A phenylalanine sits amid the charged helical residues of this site on demethylmenaquinone methyltransferase from Bacillota.

Target: MENILEKVENYWDKRSEGYSEVNVAELNSYKMDVWKELINRYKPAVIGRKLKVLDIGTGPGFFAITMASCGYDVTAVDYTDAMLHKAKQNAGYYRNQINFMQMDAHHLSFADNSFDLIVTRNLTWNLERPDEAYKEWHRVLAPGGRILNFDANWYLHLYDGEKRQEYFNDRIKSEEAGVNDHYIKTDTKAMEEIAMNLPLSRTMRPQWDAAILINTGFNKVMVEQGIGAVVWDQEEQINYASTPMFMIFAEK

Starting minibinder: MTEEEKKKTKELIEKGREVIAKLIKLKKSGRLSLSAELYAEFLAAMSNKDNEEKVKKILKKLDS

Co-folded model of the target and the binder:
Amino acid sequence: MENILEKVENYWDKRSEGYSEVNVAELNSYKMDVWKELINRYKPAVIGRKLKVLDIGTGPGFFAITMASCGYDVTAVDYTDAMLHKAKQNAGYYRNQINFMQMDAHHLSFADNSFDLIVTRNLTWNLERPDEAYKEWHRVLAPGGRILNFDANWYLHLYDGEKRQEYFNDRIKSEEAGVNDHYIKTDTKAMEEIAMNLPLSRTMRPQWDAAILINTGFNKVMVEQGIGAVVWDQEEQINYASTPMFMIFAEK
Amino acid sequence: MTEEEKKKTKELIEKGREVIAKLIKLKKSGRLSLSAELYAEFLAAMSNKDNEEKVKKILKKLDS
């Protein structure tokens, strides 16, 4: 039986071109400034040196490039080599200022206490062992280091009838508004097959994450719900109304 | 979920996508004149994995 990580990698390998186009559009828009301001609001303070940032699941590089534009010391990891190729292309001016590495988010090849800030977006929902990943992220963070994890319950409609109604209502509302619908342009069937075997697809998030992060040993955990109102454009807010984005903040 | 529940859910969702695809096609052709009742019927059918036949009836209604 092909393991879940291989299935997720194969899916994103095939989707890397399309997903990269969305990231390039974000980089060329007001969204870069919005995300920069949001992340900088919660970054830890360091004195006399550059902030060391790890972008986990960098994909086509949006967070890595945004953090490099702030002058931070950026490392960006992804399991999918095709995504890293796109990230290097998208980085342009910042290419040589970002350390891109192929790496499993569950198993980081960094020393203890290596980073001040971990940022990740739309990653943790597709992790096979998210509790093990959080332990590893705790290990590589310096004392006082922070995680900012941005995600949503993307596939809860596979398990919950009310969420499934809301998911399809989002499709209807997108058509009524005349906006582009990201779920129409993406082959969602293949990923839904994979998502049915992922632990976080049926899990109440961010409640689960908060409990695990406390048990992992983070000293502060905070959740901000509904951040899509800040970071999503009108099209995305309509497309994703049933899956509001949350931010999980955790401090070592 | 059991394998049977997964199969029923996949089949229901696929039929739901067929409904969405037909709605898009009708709008592009200028034939978009659908009732709130039909939308409500569709969304209610999506709540339960055993409702595939209800969704098939909706698909037939969209064919005019």
């Amino acid at each position: 039986m092909e393991n879940i990580l291989e299935k997720v990698e194969n899916y994103w390998d095939k989707r890397s071109e399309g997903y990269s186009e969305v990231n390039v559009a974000e980089l060329n828009s007001y969204k870069m400034d919005v995300w920069k301001e949001l992340i900088n609001r919660y970054k830890p303070a360091v004195i006399g040196r550059k902030l060391k940032v790890l972008d986990i699941g960098t994909g086509p590089g949006f967070f890595a490039i945004t953090m490099a534009s702030c002058g931070y010391d950026v490392t960006a990891v992804d399991y999918t080599d095709a995504m890293l190729h796109k990230a290097k292309q998208n980085a342009g001016y910042y290419r040589n200022q970002i350390n891109f590495m192929q790496m499993d988010a569950h198993h980081l090849s960094f020393a203890d206490n290596s980073f001040d800030l971990i940022v990740t977006r739309n990653l943790t929902w597709n992790l096979e062992r998210p509790d093990e990943a959080y332990k590893e992220w705790h290990r590589v963070l310096a004392p006082g280091g922070r995680i900012l994890n941005f995600d949503a319950n993307w596939y809860l409609h596979l398990y919950d009838g009310e969420k499934r109604q809301e998911y399809f209502n989002d499709r209807i509302k997108s058509e009524e508004a005349g906006v582009n619908d990201h779920y129409i342009k993406t082959d969602t069937k293949a990923m839904e097959e994979i998502a049915m075997n992922l632990p976080l697809s049926r899990t109440m998030r961010p409640q689960w994450d908060a409990a695990i992060l406390i048990n992992t040993g983070f000293n502060k955990v905070m959740v901000e719900q509904g951040i899509g109102a800040v970071v999503w454009d009108q099209e995305e807010q309509i497309n994703y109304a049933s899956t509001p984005m949350f931010m999980i903040f955790a401090e070592k | 979920m059991t394998e049977e529940e997964k199969k029923k859910t996949k089949e229901l969702i696929e039929k739901g996508r067929e409904v969405i695809a037909k709605l898009i096609k009708l709008k592009k052709s200028g034939r978009l004149s659908l009732s709130a009742e039909l939308y409500a019927e569709f969304l209610a059918a999506m709540s339960n994995k055993d409702n595939e036949e209800k969704v098939k009836k909706i698909l037939k209604k969209l064919d005019s």

That phenylalanine is F168, and two binder helices lie against it. The binder has 64 residues, so every three-digit position belongs to the target. All structures and outcomes here are computed, not measured. Each mutant is made from the best design so far, the incumbent, and compared with it.

Mutant 1. On the binder, L26 has no steady partner and Y39 rests on target I172. What follows from L26->A and Y39->Q?

Result: Predicted affinity rises, and both changes enter the incumbent. Q39 keeps the I172 contact and adds a hydrogen bond to E176, a plausible source of the gain, though L26->A may contribute.

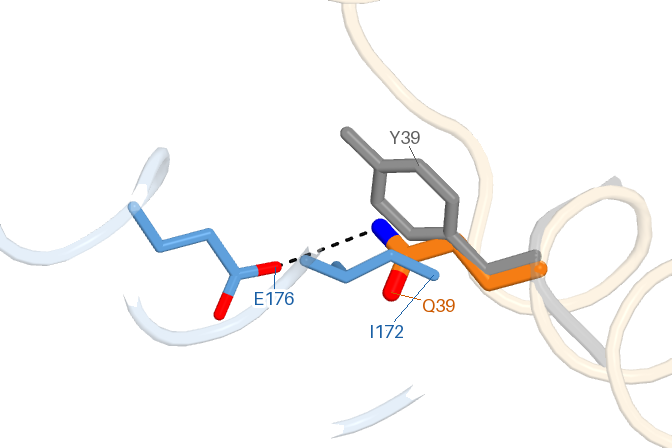
Y39->Q, with the old side chain gray, the new one orange, and target I172 and E176 blue. These views use one predicted model apiece and draw its polar contacts as dashes; the discussion ignores those that don't recur across predictions.

Mutant 2. K6 touches M196 and hydrogen-bonds to N197, while K27 bonds to the backbone of E175. How do K6->L and K27->P fare?

Result: Predicted binding is greatly reduced, and no reliable pose emerges. Both hydrogen-bonding side chains are gone, and proline probably disturbs the first helix.

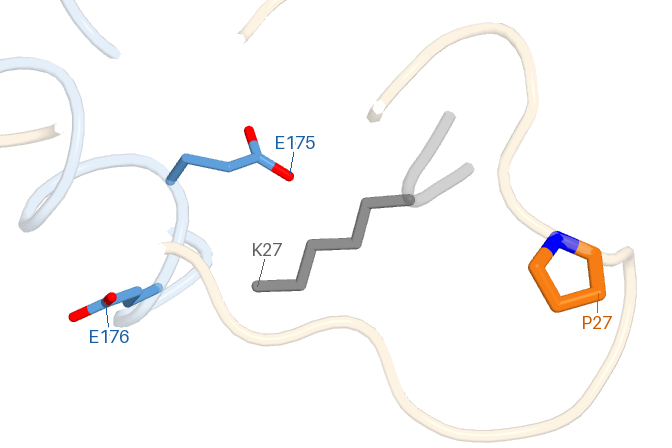
K27->P near target E175 and E176, overlaid on the earlier pose.

Mutant 3. R17 forms a salt bridge with E192 and hydrogen bonds with Y167 and T188; A44 only grazes Q165. What do R17->E and A44->V do?

Result: This is expected to be a far weaker binder, and its placement is uncertain. Repulsion between E17 and E192 is a likely cause, although the valine is not tested alone.

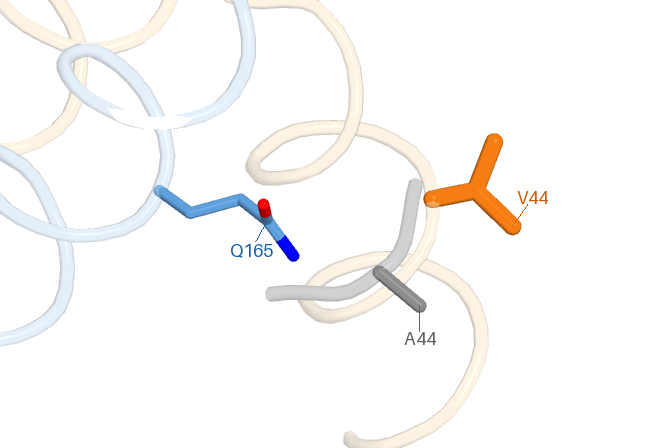
A44->V beside target Q165, overlaid on the earlier pose.

Mutant 4. I13 contacts R164 and F168, I24 meets E175 and I184, and F42 covers F168 and I172. What comes of I13->V, I24->Y and F42->W?

Result: Predicted affinity falls steeply, leaving no dependable structure. Shrinking one side chain while enlarging two may spoil a close fit.

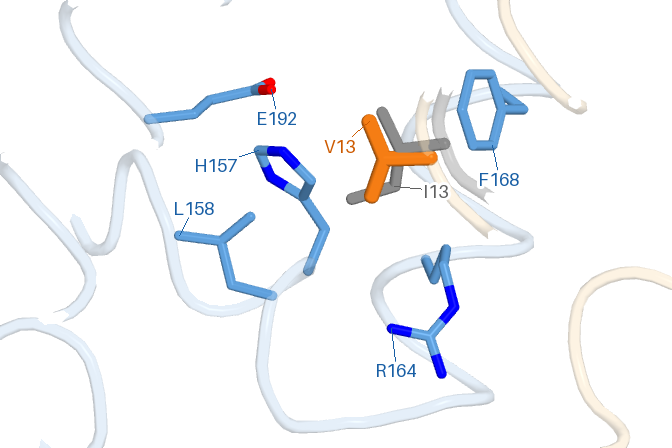
I13->V among target H157, L158, R164, F168 and E192.

Mutant 5. T9 lies against L158 and M196, and K27 against E175. How do T9->D and K27->Y compare?

Result: The pair is predicted to be very harmful. There is no trustworthy pose, but a carboxylate should be costly beside two nonpolar residues, and tyrosine removes a positive charge near E175.

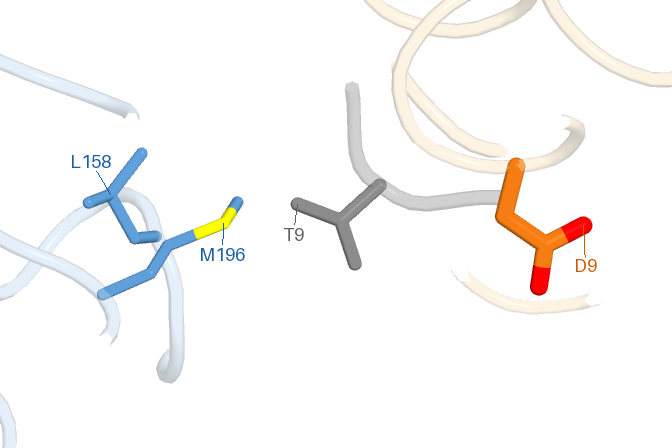
T9->D with target L158 and M196, overlaid on the earlier pose.

Mutant 6. R17 pairs with E192, Q39 reaches I172 and E176, and L43 lies across F168, N169 and I172. What happens with R17->N, Q39->A and L43->R?

Result: A much weaker binder is expected, with no clear docking position. The changes plausibly sacrifice polar bonds while pushing a charge onto a nonpolar patch.

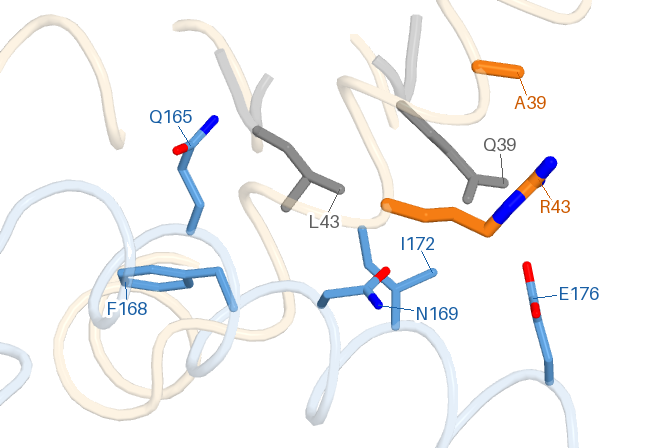
L43->R and Q39->A near target Q165, F168, N169, I172 and E176, overlaid on the earlier pose.

Mutant 7. T9 touches L158 and M196; F42 touches F168 and I172. What is the effect of T9->V with F42->M?

Result: Predicted binding is sharply reduced, and no reliable contacts are available to explain it. The threonine hydroxyl, the aromatic ring or both may matter.

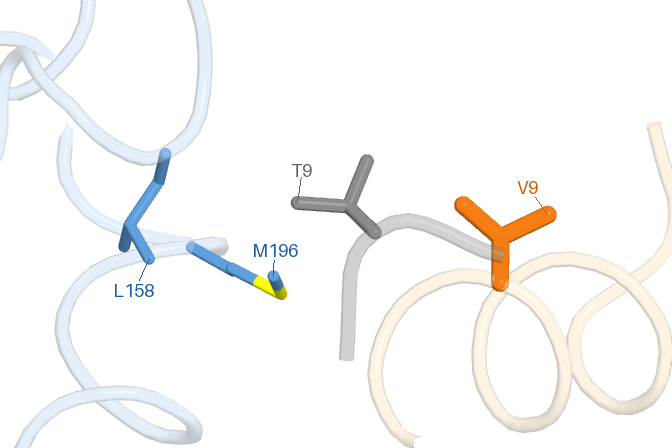
T9->V with target L158 and M196, overlaid on the earlier pose.

Mutant 8. K10 forms a salt bridge with E193 and touches M196, K27 meets E175, and loop residue K49 brushes R164. Where do K10->L, K27->R and K49->P lead?

Result: This mutant is expected to be a stronger binder and becomes the incumbent. L10 nestles against E192, E193 and M196, R27 adds a salt bridge to E175, and P49 still only skims R164. Binder S47 gains contacts with G161 and R164, while L12 leaves R164 and I24 leaves E175. Nonpolar packing and the new charge pair may outweigh the losses, but no change is isolated.

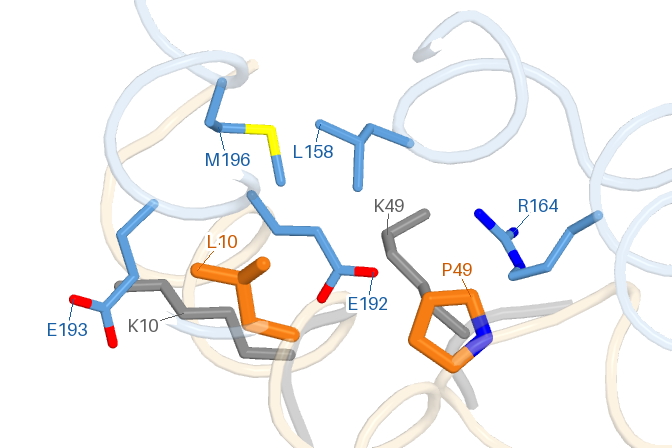
K10->L and K49->P with target L158, R164, E192, E193 and M196.

Mutant 9. R17 now touches K189 while pairing with E192, Q39 rests on I172, and M46 lies on R164 and F168. What about R17->M, Q39->D and M46->A?

Result: Predicted affinity drops a long way, and the binder cannot be placed reliably. Likely costs are the missing salt bridge, less cover for F168 and an acid near E176.

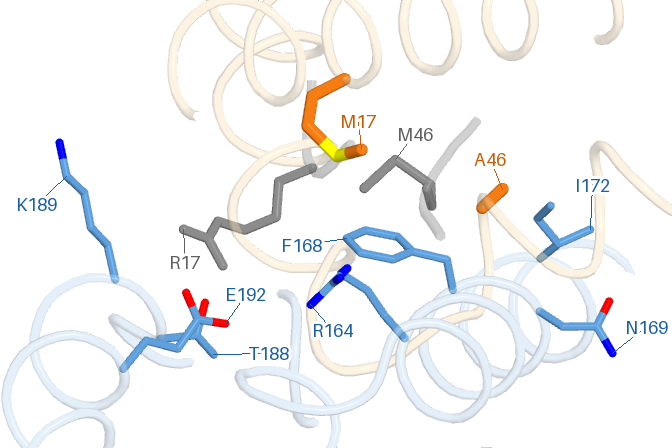
R17->M and M46->A around target R164, F168, K189 and E192, overlaid on the earlier pose.

Mutant 10. L43 spans F168, N169 and I172, and S47 touches G161 and Q165. How does the design respond to L43->H and S47->L?

Result: Predicted binding is essentially unchanged, so the incumbent stays. H43 trades leucine's packing partners for Q165, L47 additionally reaches E162, and both keep their backbone hydrogen bonds. New contacts here and along the first helix may offset the loss.

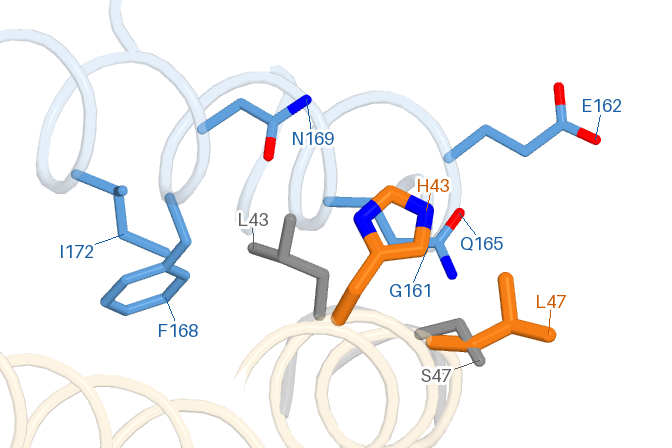
S47->L and L43->H with target G161, E162, Q165, F168, N169 and I172.

Mutant 11. R27 holds E175 by a salt bridge and a hydrogen bond, and Q39 contacts I172. What do R27->N and Q39->F bring?

Result: Together they are predicted to be harmful. N27 hydrogen-bonds to E175 but cannot pair with its charge, while F39 simply stays on I172. The lost salt bridge is the likelier explanation.

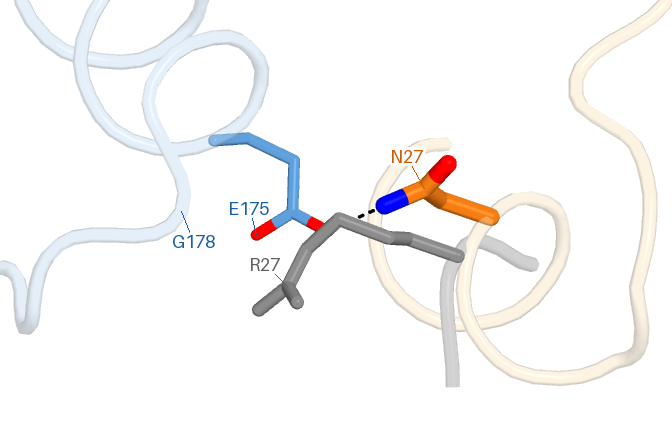
R27->N near target E175 and G178.

Mutant 12. I20 sits on F168 and R171, L23 on E175, and I24 on I184. What follows from I20->D, L23->R and I24->R?

Result: Predicted affinity falls, even though R23 forms a salt bridge with E175 and R24 with D181. D20 hardly reaches the target, and binder I13 loses F168. The new charge pairs apparently cannot replace packing around that ring.

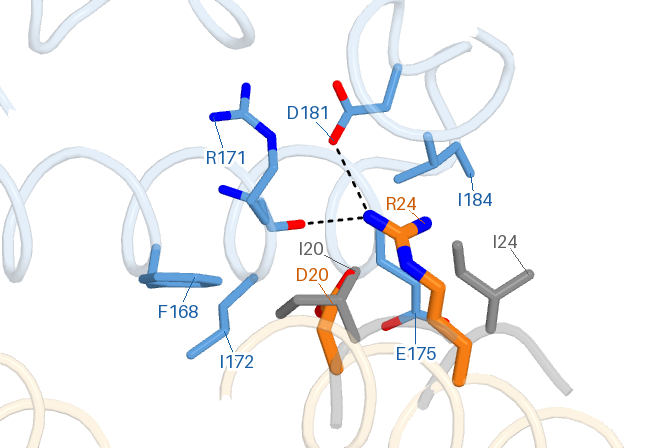
I24->R and I20->D with target F168, R171, I172, E175, D181 and I184.

Mutant 13. On the second helix, F42 and M46 share F168, and S47 lies by G161 and Q165. How do F42->K, M46->W and S47->Y fare?

Result: The mutant is expected to bind far more weakly and has no credible pose. Lysine probably buries a charge, and the two large rings may crowd the interface.

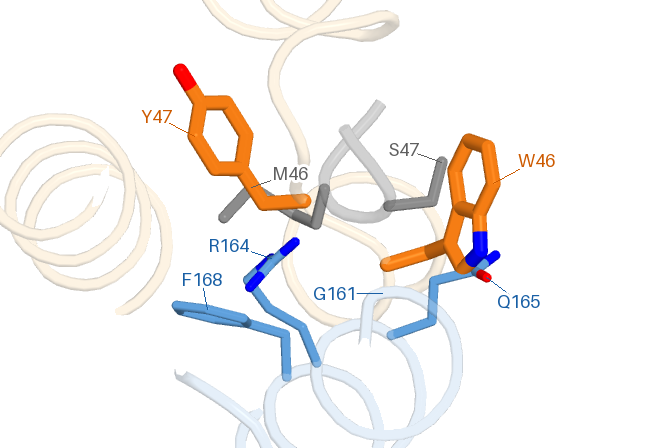
M46->W and S47->Y near target G161, R164, Q165 and F168, overlaid on the earlier pose.

Mutant 14. K6 contacts M196 and N197, and I20 contacts F168 and R171. What happens with K6->M and I20->G?

Result: Predicted binding is greatly reduced. M6 keeps M196 but loses the N197 hydrogen bond, G20 has no steady partner, and binder I24 slips off I184. Glycine leaves nothing to pack against F168 and may loosen the helix, though either change could contribute.

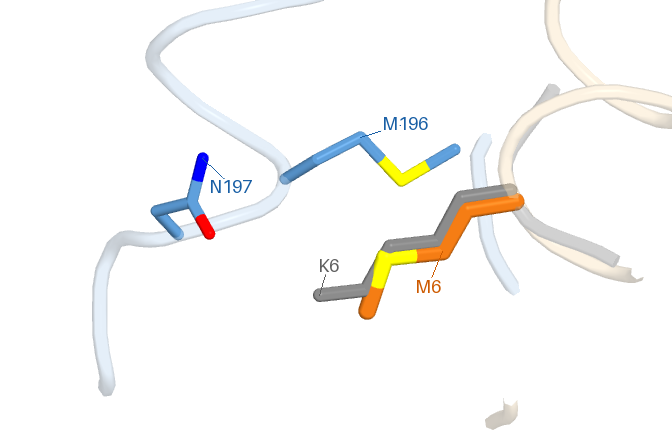
K6->M beside target M196 and N197.

Mutant 15. R17 touches K189 and pairs with E192, while P49 grazes R164. What do R17->K and P49->S do?

Result: The changes are predicted to be harmless but bring no clear gain, so the incumbent stands. K17 keeps the salt bridge and hydrogen-bonds to T188; S49 makes no lasting contact. Positive charge seems to matter at 17, since the glutamate, asparagine and methionine mutants all fare badly, albeit alongside other changes.

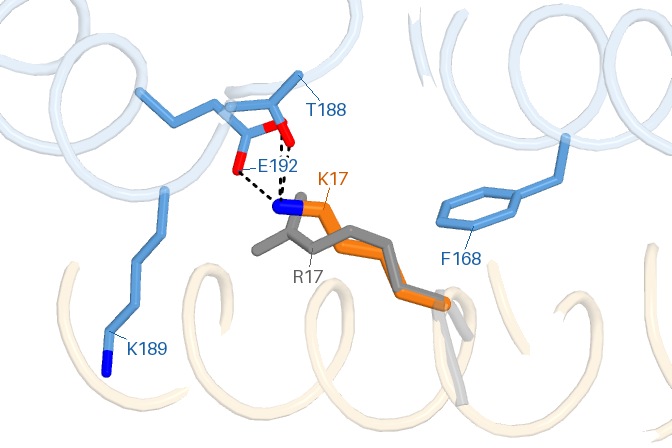
R17->K with target F168, T188, K189 and E192.

The best design overall is mutant 8, expected to be a stronger binder than the start. It carries L26->A, Y39->Q, K10->L, K27->R and K49->P.

Final sequence: MTEEEKKKTLELIEKGREVIAKLIKARKSGRLSLSAELQAEFLAAMSNPDNEEKVKKILKKLDS

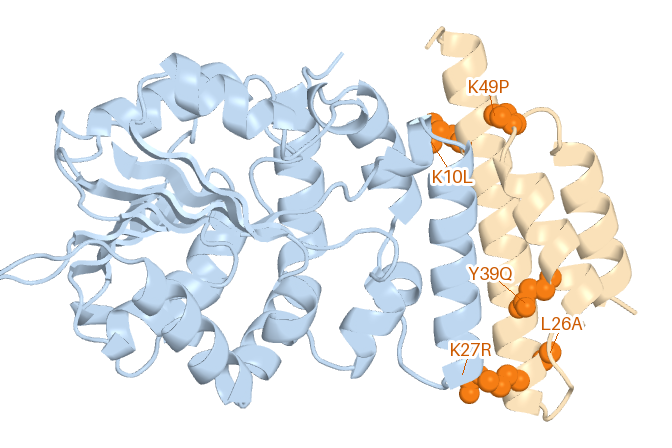
The final complex, with the target pale blue, the binder pale orange and side chains that differ from the start as orange spheres.

The predictions favor a fitted nonpolar core around target F168 and I172, built from binder I13, I20, F42 and M46, with I24 on nearby I184. A second patch sets T9 on L158 and M196, with L10 also on M196. Around these, they favor a positive side chain at 17 for E192, arginine at 27 for E175, lysine at 6 for N197 and glutamine at 39 near I172 and E176. Positions 43 and 47 tolerate at least one joint replacement, and loop position 49 appears permissive.

Because the changes come in groups, each preference is an inference. The predictions argue against charges or marked size changes in the core, an acid at 9, proline or glycine within the first helix, and giving up the positive charges that face E175 and E192.